Q: The target is a HemK-related putative methylase from Nanosalinarum sp., possibly just one domain of it: MVYRPREDSRLLKQAVTSLDLEDKKFLDMGTGTGYIAEAALEQGADVTAVDIDPEAVDRARDRLPSNADVIQSDLFTDVQNDFDVMAFNPPYLPESRGGSTATVSGRDGARVSQRFLGECTDHLEDDGVVVLVVSSRNGLATEGFETLCATDLWFERLKVVRVQDRF

The starting binder is a nanobody: QVQLQESGGGLVQPGGSLRLSCAASGRTFGATAMSWFRQAPGKEREFVAVAYWRLGLTFYADSVQGRFTVSRDDAKNTVYLQMNSLKPEDTAVYYCAITISGRRSSRLIYWGQGTQVTVSS

How does it sit?

A: Every structure and binding effect here is a model prediction, and experiments might show otherwise. With each chain numbered sequentially, the binder's CDR2 residues Tyr52, Leu55, Leu57 and Phe59 cover a patch around the target's Gln114, Leu117 and Leu140. Binder Arg54 pairs with target Asp165, while CDR3 reaches target Glu119 and Asp122. Each round mutates the template, meaning the best design so far.

Q: Classify the predicted effect of T32V in CDR1 on affinity: enhancing, neutral or detrimental?

A: Enhancing. Thr32 only grazes the target's Gly118, whereas valine packs against it. Glycine leaves the helix surface exposed, which probably suits a methyl better than a hydroxyl. This becomes the template.

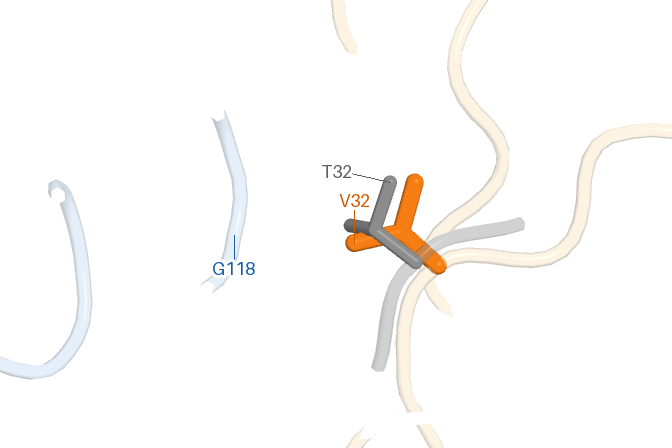
T32V beside Gly118, with the old side chain gray, the new one orange and the target blue. Throughout, dashed lines are the polar contacts of just the one model drawn; the text follows the consensus of the predictions, so the two can differ.

Q: Would a variant with G30N in CDR1 and T58I in CDR2 bind less well than the template?

A: No, it is predicted to bind better. Position 30 makes no lasting contact either way, and position 58 keeps its backbone hydrogen bond to target Ala141. Binder Gln65 gains a hydrogen bond to the backbone of target Asn138. Neither mutation can be credited alone, and both are kept.

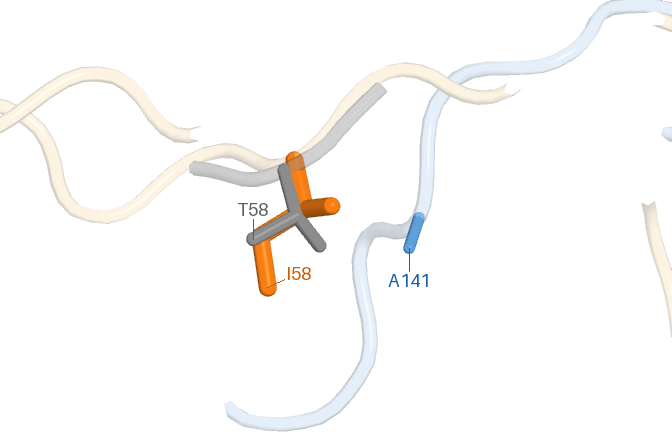
T58I with target Ala141.

Q: Tell me if R54W with F59Y, both in CDR2, compromises binding.

A: Yes, severely, by prediction, and no reliable pose emerges. In the template, Arg54 bonds to the target's Thr121, Asp165 and Arg166, while Phe59 lies against Gln114, Gly139 and Leu140. Tryptophan cannot form the Asp165 salt bridge, and tyrosine adds a hydroxyl at a packed site. Either could be responsible, and neither is kept.

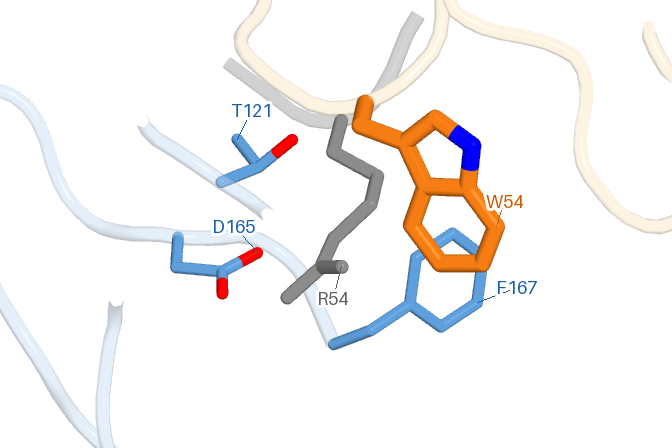
R54W laid onto the template's pose, with target Thr121, Asp165 and Phe167.

Q: How would you classify W53R with I58T in CDR2?

A: Strongly detrimental to predicted affinity, with no dependable pose, so the template stands. Threonine already supported the backbone bond to target Ala141 in the starting design, so suspicion falls on Arg53. Since Trp53 has no stable target contact, an effect on loop shape is only a guess.

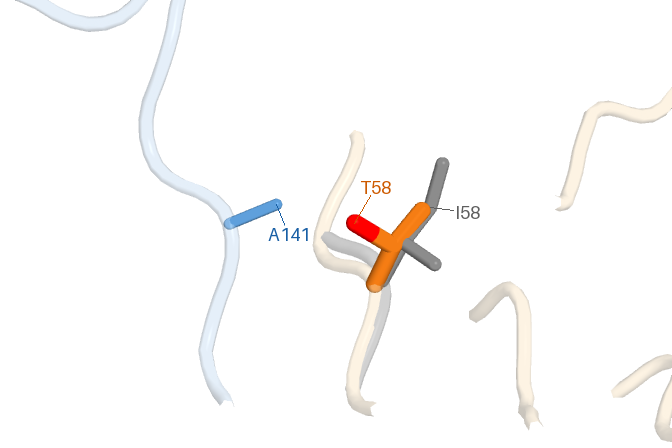
I58T laid onto the template's pose, with target Ala141.

Q: Would combining A33S, Y52F, W53L and S105G, spread across the CDRs, weaken binding?

A: No, binding is expected to improve, and all four are kept. Phe52 gives up tyrosine's hydrogen bond to the target's Gln114 backbone but still packs against Gln114, Leu117 and Gly118. Positions 33 and 53 stay out of steady contact, position 105 still skims target Asp122, and binder Gln65 settles against target Gly139. These small changes don't single out a cause.

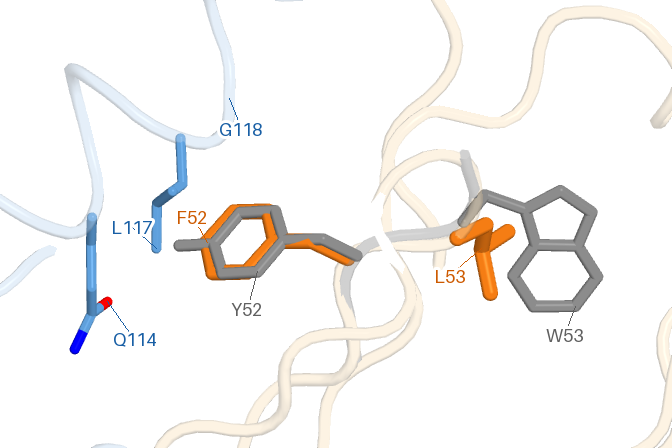
Y52F and W53L with target Gln114, Leu117 and Gly118.

Q: Does G102V in CDR3 compromise binding?

A: It doesn't; it strengthens predicted binding and joins the template. Neither residue at 102 holds onto the target, but nearby binder Arg104 gains a salt bridge to target Asp82 and hydrogen bonds to the backbones of Gln80 and Asp122. Valine is less flexible than glycine and may steady the loop in a shape that presents this arginine.

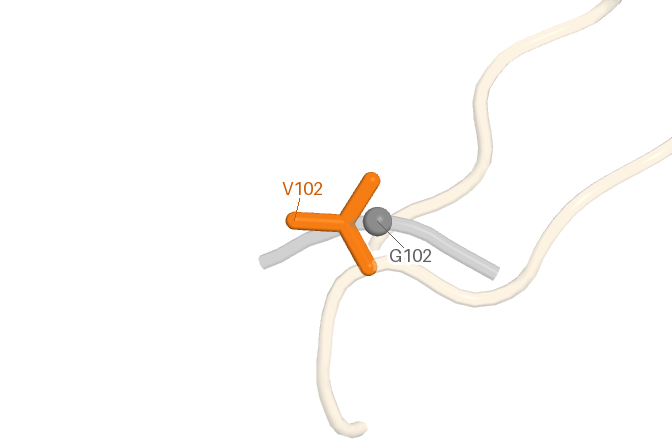
G102V, with no target residue close enough to draw.

Q: Is R103M with R104F in CDR3 enhancing, neutral or detrimental?

A: Strongly detrimental in the prediction, so both are dropped. Arg103 only brushes target Asp122, but Arg104 engages Gln80, Asp82, Asp122 and His123. Neither replacement makes steady contact, and binder Gly105 loses its backbone hydrogen bond to Asp122. Removing positive charge beside this acidic patch is a likely cause.

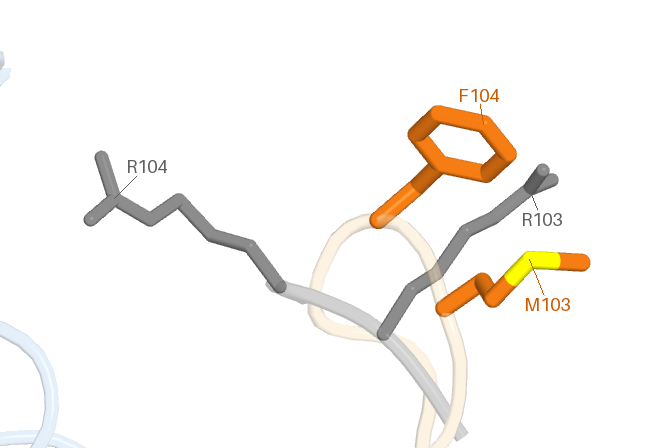
R104F and R103M, with the old binder laid onto the new pose and no target residue close enough to draw.

Q: Would G56S in CDR2 with R104L bind less well than the template?

A: Yes, far less well, as modelled. Gly56 lies at the fringe of the target's Phe145 and Arg166, and serine adds a hydrogen bond to Arg166. Leucine, however, retains none of Arg104's contacts, and the bond from binder Gly105 to target Asp122 goes too. That loss probably dominates, and the template is unchanged.

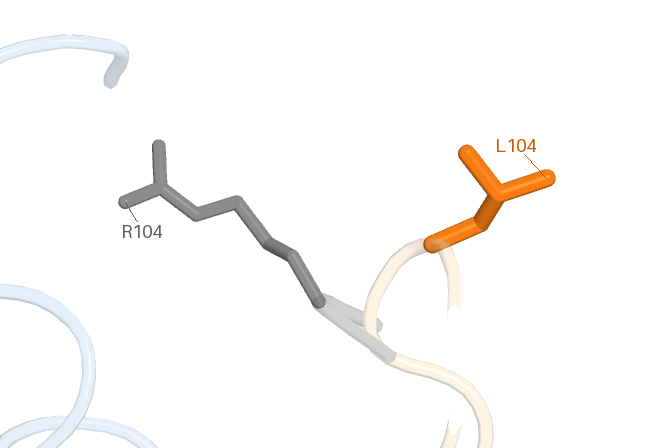
R104L, with the old binder laid onto the new pose and no target residue near enough to show.

Q: Tell me if R104N alone compromises binding.

A: Yes, predicted binding is weaker, so Arg104 stays. Asparagine is polar but short and uncharged, and it makes no lasting contact. The binder also loses Gly105's bond to target Asp122 and Phe47's packing against target Gln114. With the position isolated, the inference is that it needs arginine's reach and charge.

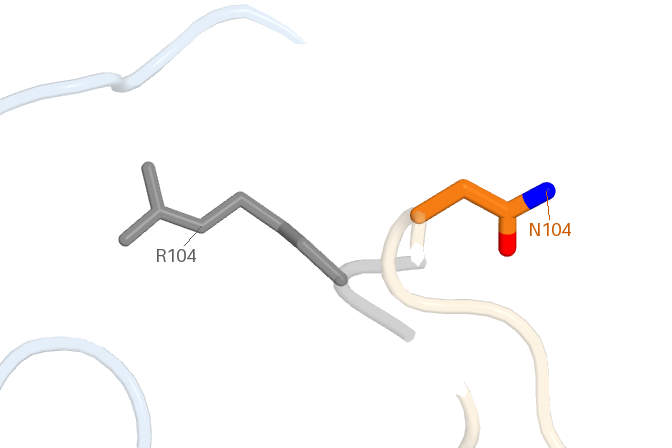
R104N, with the old binder laid onto the new pose and no target residue within drawing range.

Q: Classify the effect of F52Y in CDR2.

A: Neutral for predicted affinity, so Phe52 remains. Tyrosine regains the hydrogen bond to the target's Gln114 backbone and still covers Leu117 and Gly118, but packing against Gln114 is lost, from binder Val50 as well. Binder Tyr60 picks up target Ala141. The ring seems to matter more than the hydroxyl.

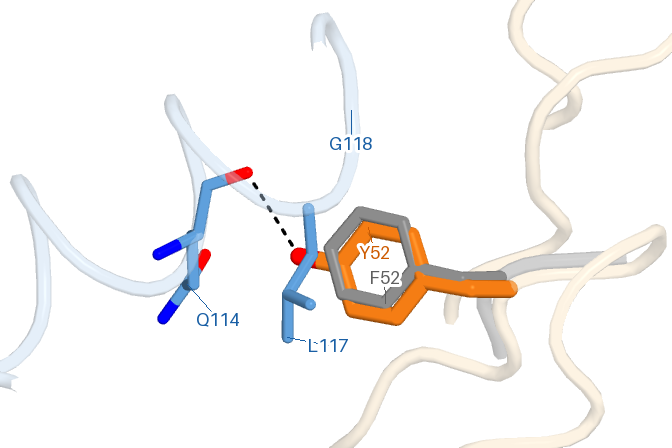
F52Y with target Gln114, Leu117 and Gly118.

Q: Would F59M in CDR2 with S101K in CDR3 bind less well?

A: No, the prediction is better binding, and this becomes the template. Met59 keeps phenylalanine's contacts with the target's Ala110, Ser113, Gln114 and Leu140, though not Gly139. Ser101 hardly reaches target Asp122, whereas lysine packs against it and forms a salt bridge. Binder Arg104 adds a hydrogen bond to target His123, while Val50 and Leu57 shed some packing. The new charge pair is a plausible contributor, but the mutations aren't separated.

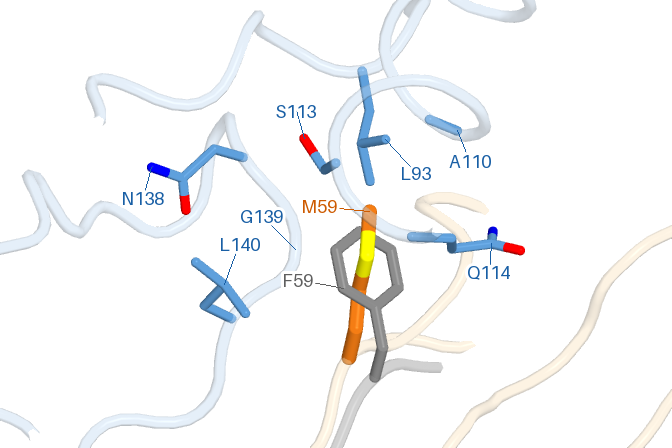
F59M among target residues including Ala110, Ser113, Gln114 and Leu140.

Q: Do V50E and L55E in CDR2, with K101N and R107Q in CDR3, compromise binding?

A: Yes, predicted binding falls sharply, with no credible pose, and all are discarded. Val50 is peripheral, but Leu55 rests on the target's Leu117, Thr121 and Val163, an awkward place for a carboxylate. Lys101 and Arg107 both pair with target Asp122, which neutral amides cannot do by charge. The blame can't be divided.

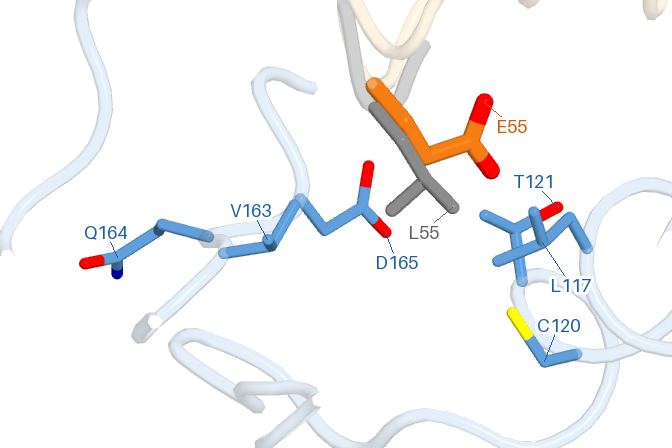
L55E laid onto the template's pose, with target residues including Leu117, Thr121, Val163 and Asp165.

Q: Is V50I enhancing, neutral or detrimental?

A: Neutral, by prediction. Both side chains make only glancing contact with target Gln114, so the extra carbon appears to add little. The template keeps valine.

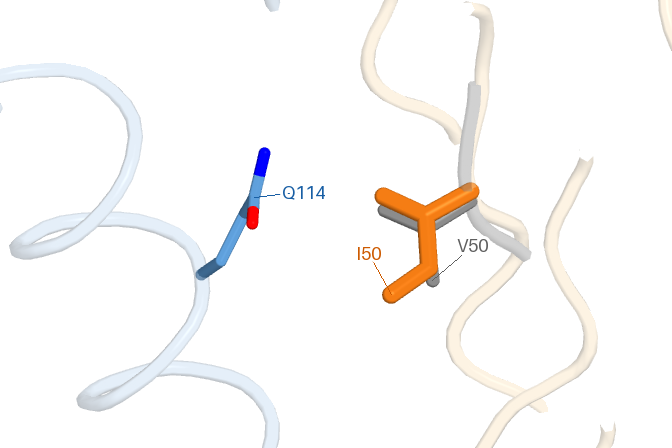
V50I with target Gln114.

Q: Would F52T with R104F bind less well than the template?

A: Yes, it is predicted to be much weaker, and its placement is uncertain. Threonine is probably too small to cover the target's Gln114, Leu117 and Gly118 as Phe52 does, and phenylalanine cannot replace Arg104's salt bridge to target Asp82. Both may contribute, and neither is carried forward.

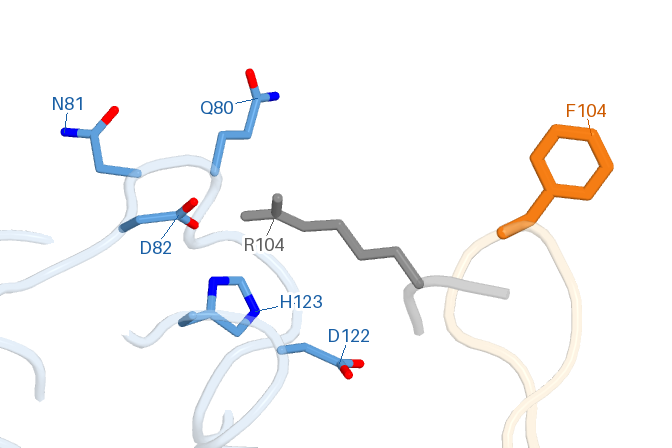
R104F laid onto the template's pose, with target Gln80, Asn81, Asp82, Asp122 and His123.

Q: Tell me if L55Y with L57A in CDR2 compromises binding.

A: Yes, heavily, in the prediction, so both leucines stay. Tyr55 keeps leucine's partners and adds target Asp165 and a hydrogen bond to the Leu117 backbone. Ala57 keeps only target Phe145, losing Leu117, Leu132 and Val163. The pose shifts: binder Ile58 trades its backbone partner Ala141 for Glu143, Phe52 leaves target Gly118, and Arg54 stops packing against target Thr121. The new contacts apparently cannot make up for an underfilled hydrophobic patch.

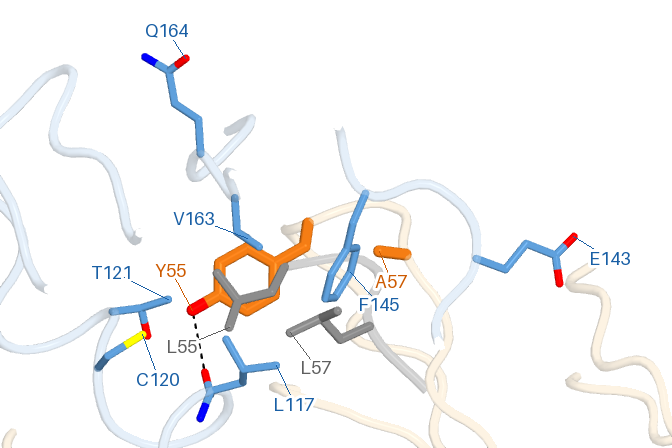
L55Y and L57A with target residues including Leu117, Thr121, Phe145 and Val163.

Q: How would you classify F52M?

A: Strongly detrimental to computed affinity, so Phe52 is retained. Methionine leaves the target's Gln114, Leu117 and Gly118 and merely grazes Leu148 in a shifted pose. Binder Val32 comes off target Gly118, and Met59 off Ala110. Since tyrosine is tolerated, the site seems to need a flat ring, beyond simple hydrophobicity.

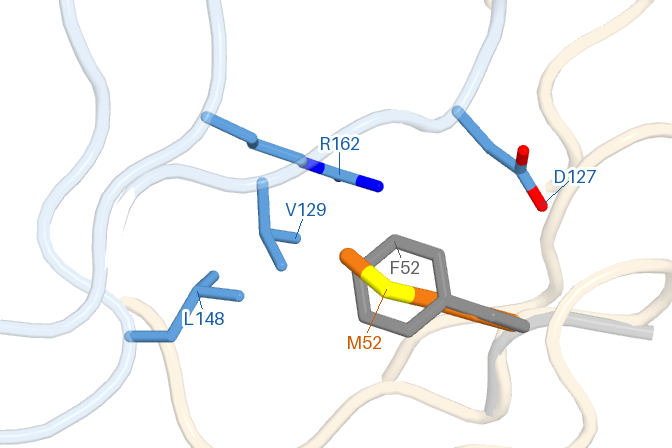
F52M, with the old binder laid onto the new pose, near target Asp127, Val129, Leu148 and Arg162.

Q: Would G56P in CDR2 bind less well?

A: Yes, less well according to the prediction, and glycine stays. Proline packs against target Arg166, which glycine hardly reaches, so the contacts don't explain the loss. Proline's restricted backbone may strain the turn between binder Leu55 and Leu57.

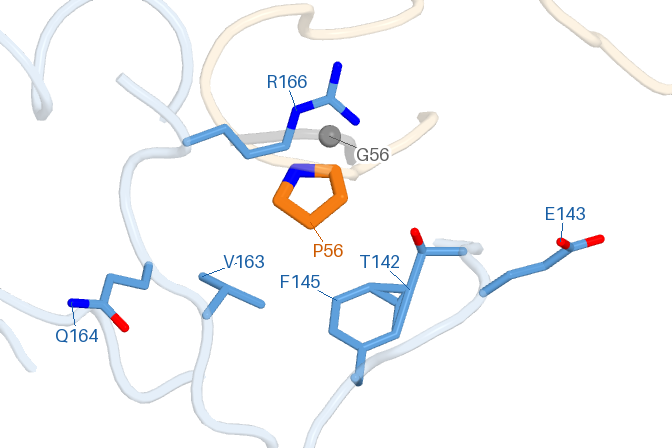
G56P with target residues including Phe145, Val163 and Arg166.

Q: Which design is best overall?

A: The template from the F59M and S101K round, predicted to bind far better than the start, with a confidently modelled interface. It carries G30N, T32V, A33S, Y52F, W53L, T58I, F59M, S101K, G102V and S105G.

Its sequence is: QVQLQESGGGLVQPGGSLRLSCAASGRTFNAVSMSWFRQAPGKEREFVAVAFLRLGLIMYADSVQGRFTVSRDDAKNTVYLQMNSLKPEDTAVYYCAITIKVRRGSRLIYWGQGTQVTVSS

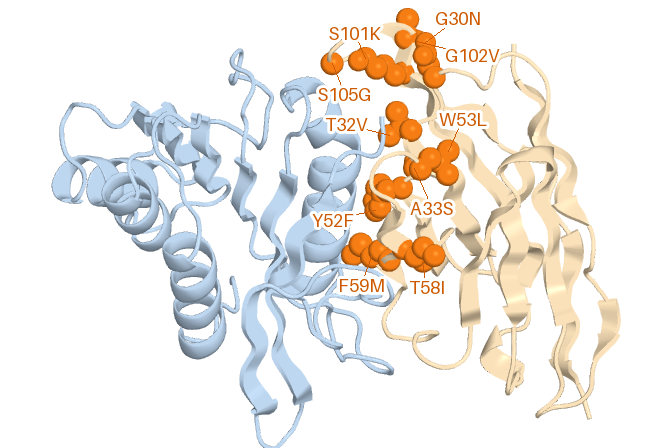
The final complex, with the target pale blue, the binder pale orange and side chains that differ from the start as orange spheres.

Q: What does this target want from a binder?

A: The predictions favor hydrophobic cover for the target's Gln114 to Thr121 helix and neighboring Phe145 and Val163. On the binder, that means an aromatic ring at 52, valine at 32 and, on evidence from combined mutations, leucines at 55 and 57. Methionine or phenylalanine fits at 59, and the backbones of 58 and 60 bond to target Ala141 and Gly139.

They also favor long, positive side chains facing the target's aspartates. Binder Arg104 at Asp82 is the best supported, apparently helped by Val102. Arg54 at Asp165, and Lys101 and Arg107 at Asp122, fit the pattern but are never changed alone.

They disfavor losing the ring at 52, replacing Arg104 with an uncharged residue, or putting proline at 56. Less certainly, they argue against shrinking Leu57, placing acids at 50 and 55, or arginine at 53.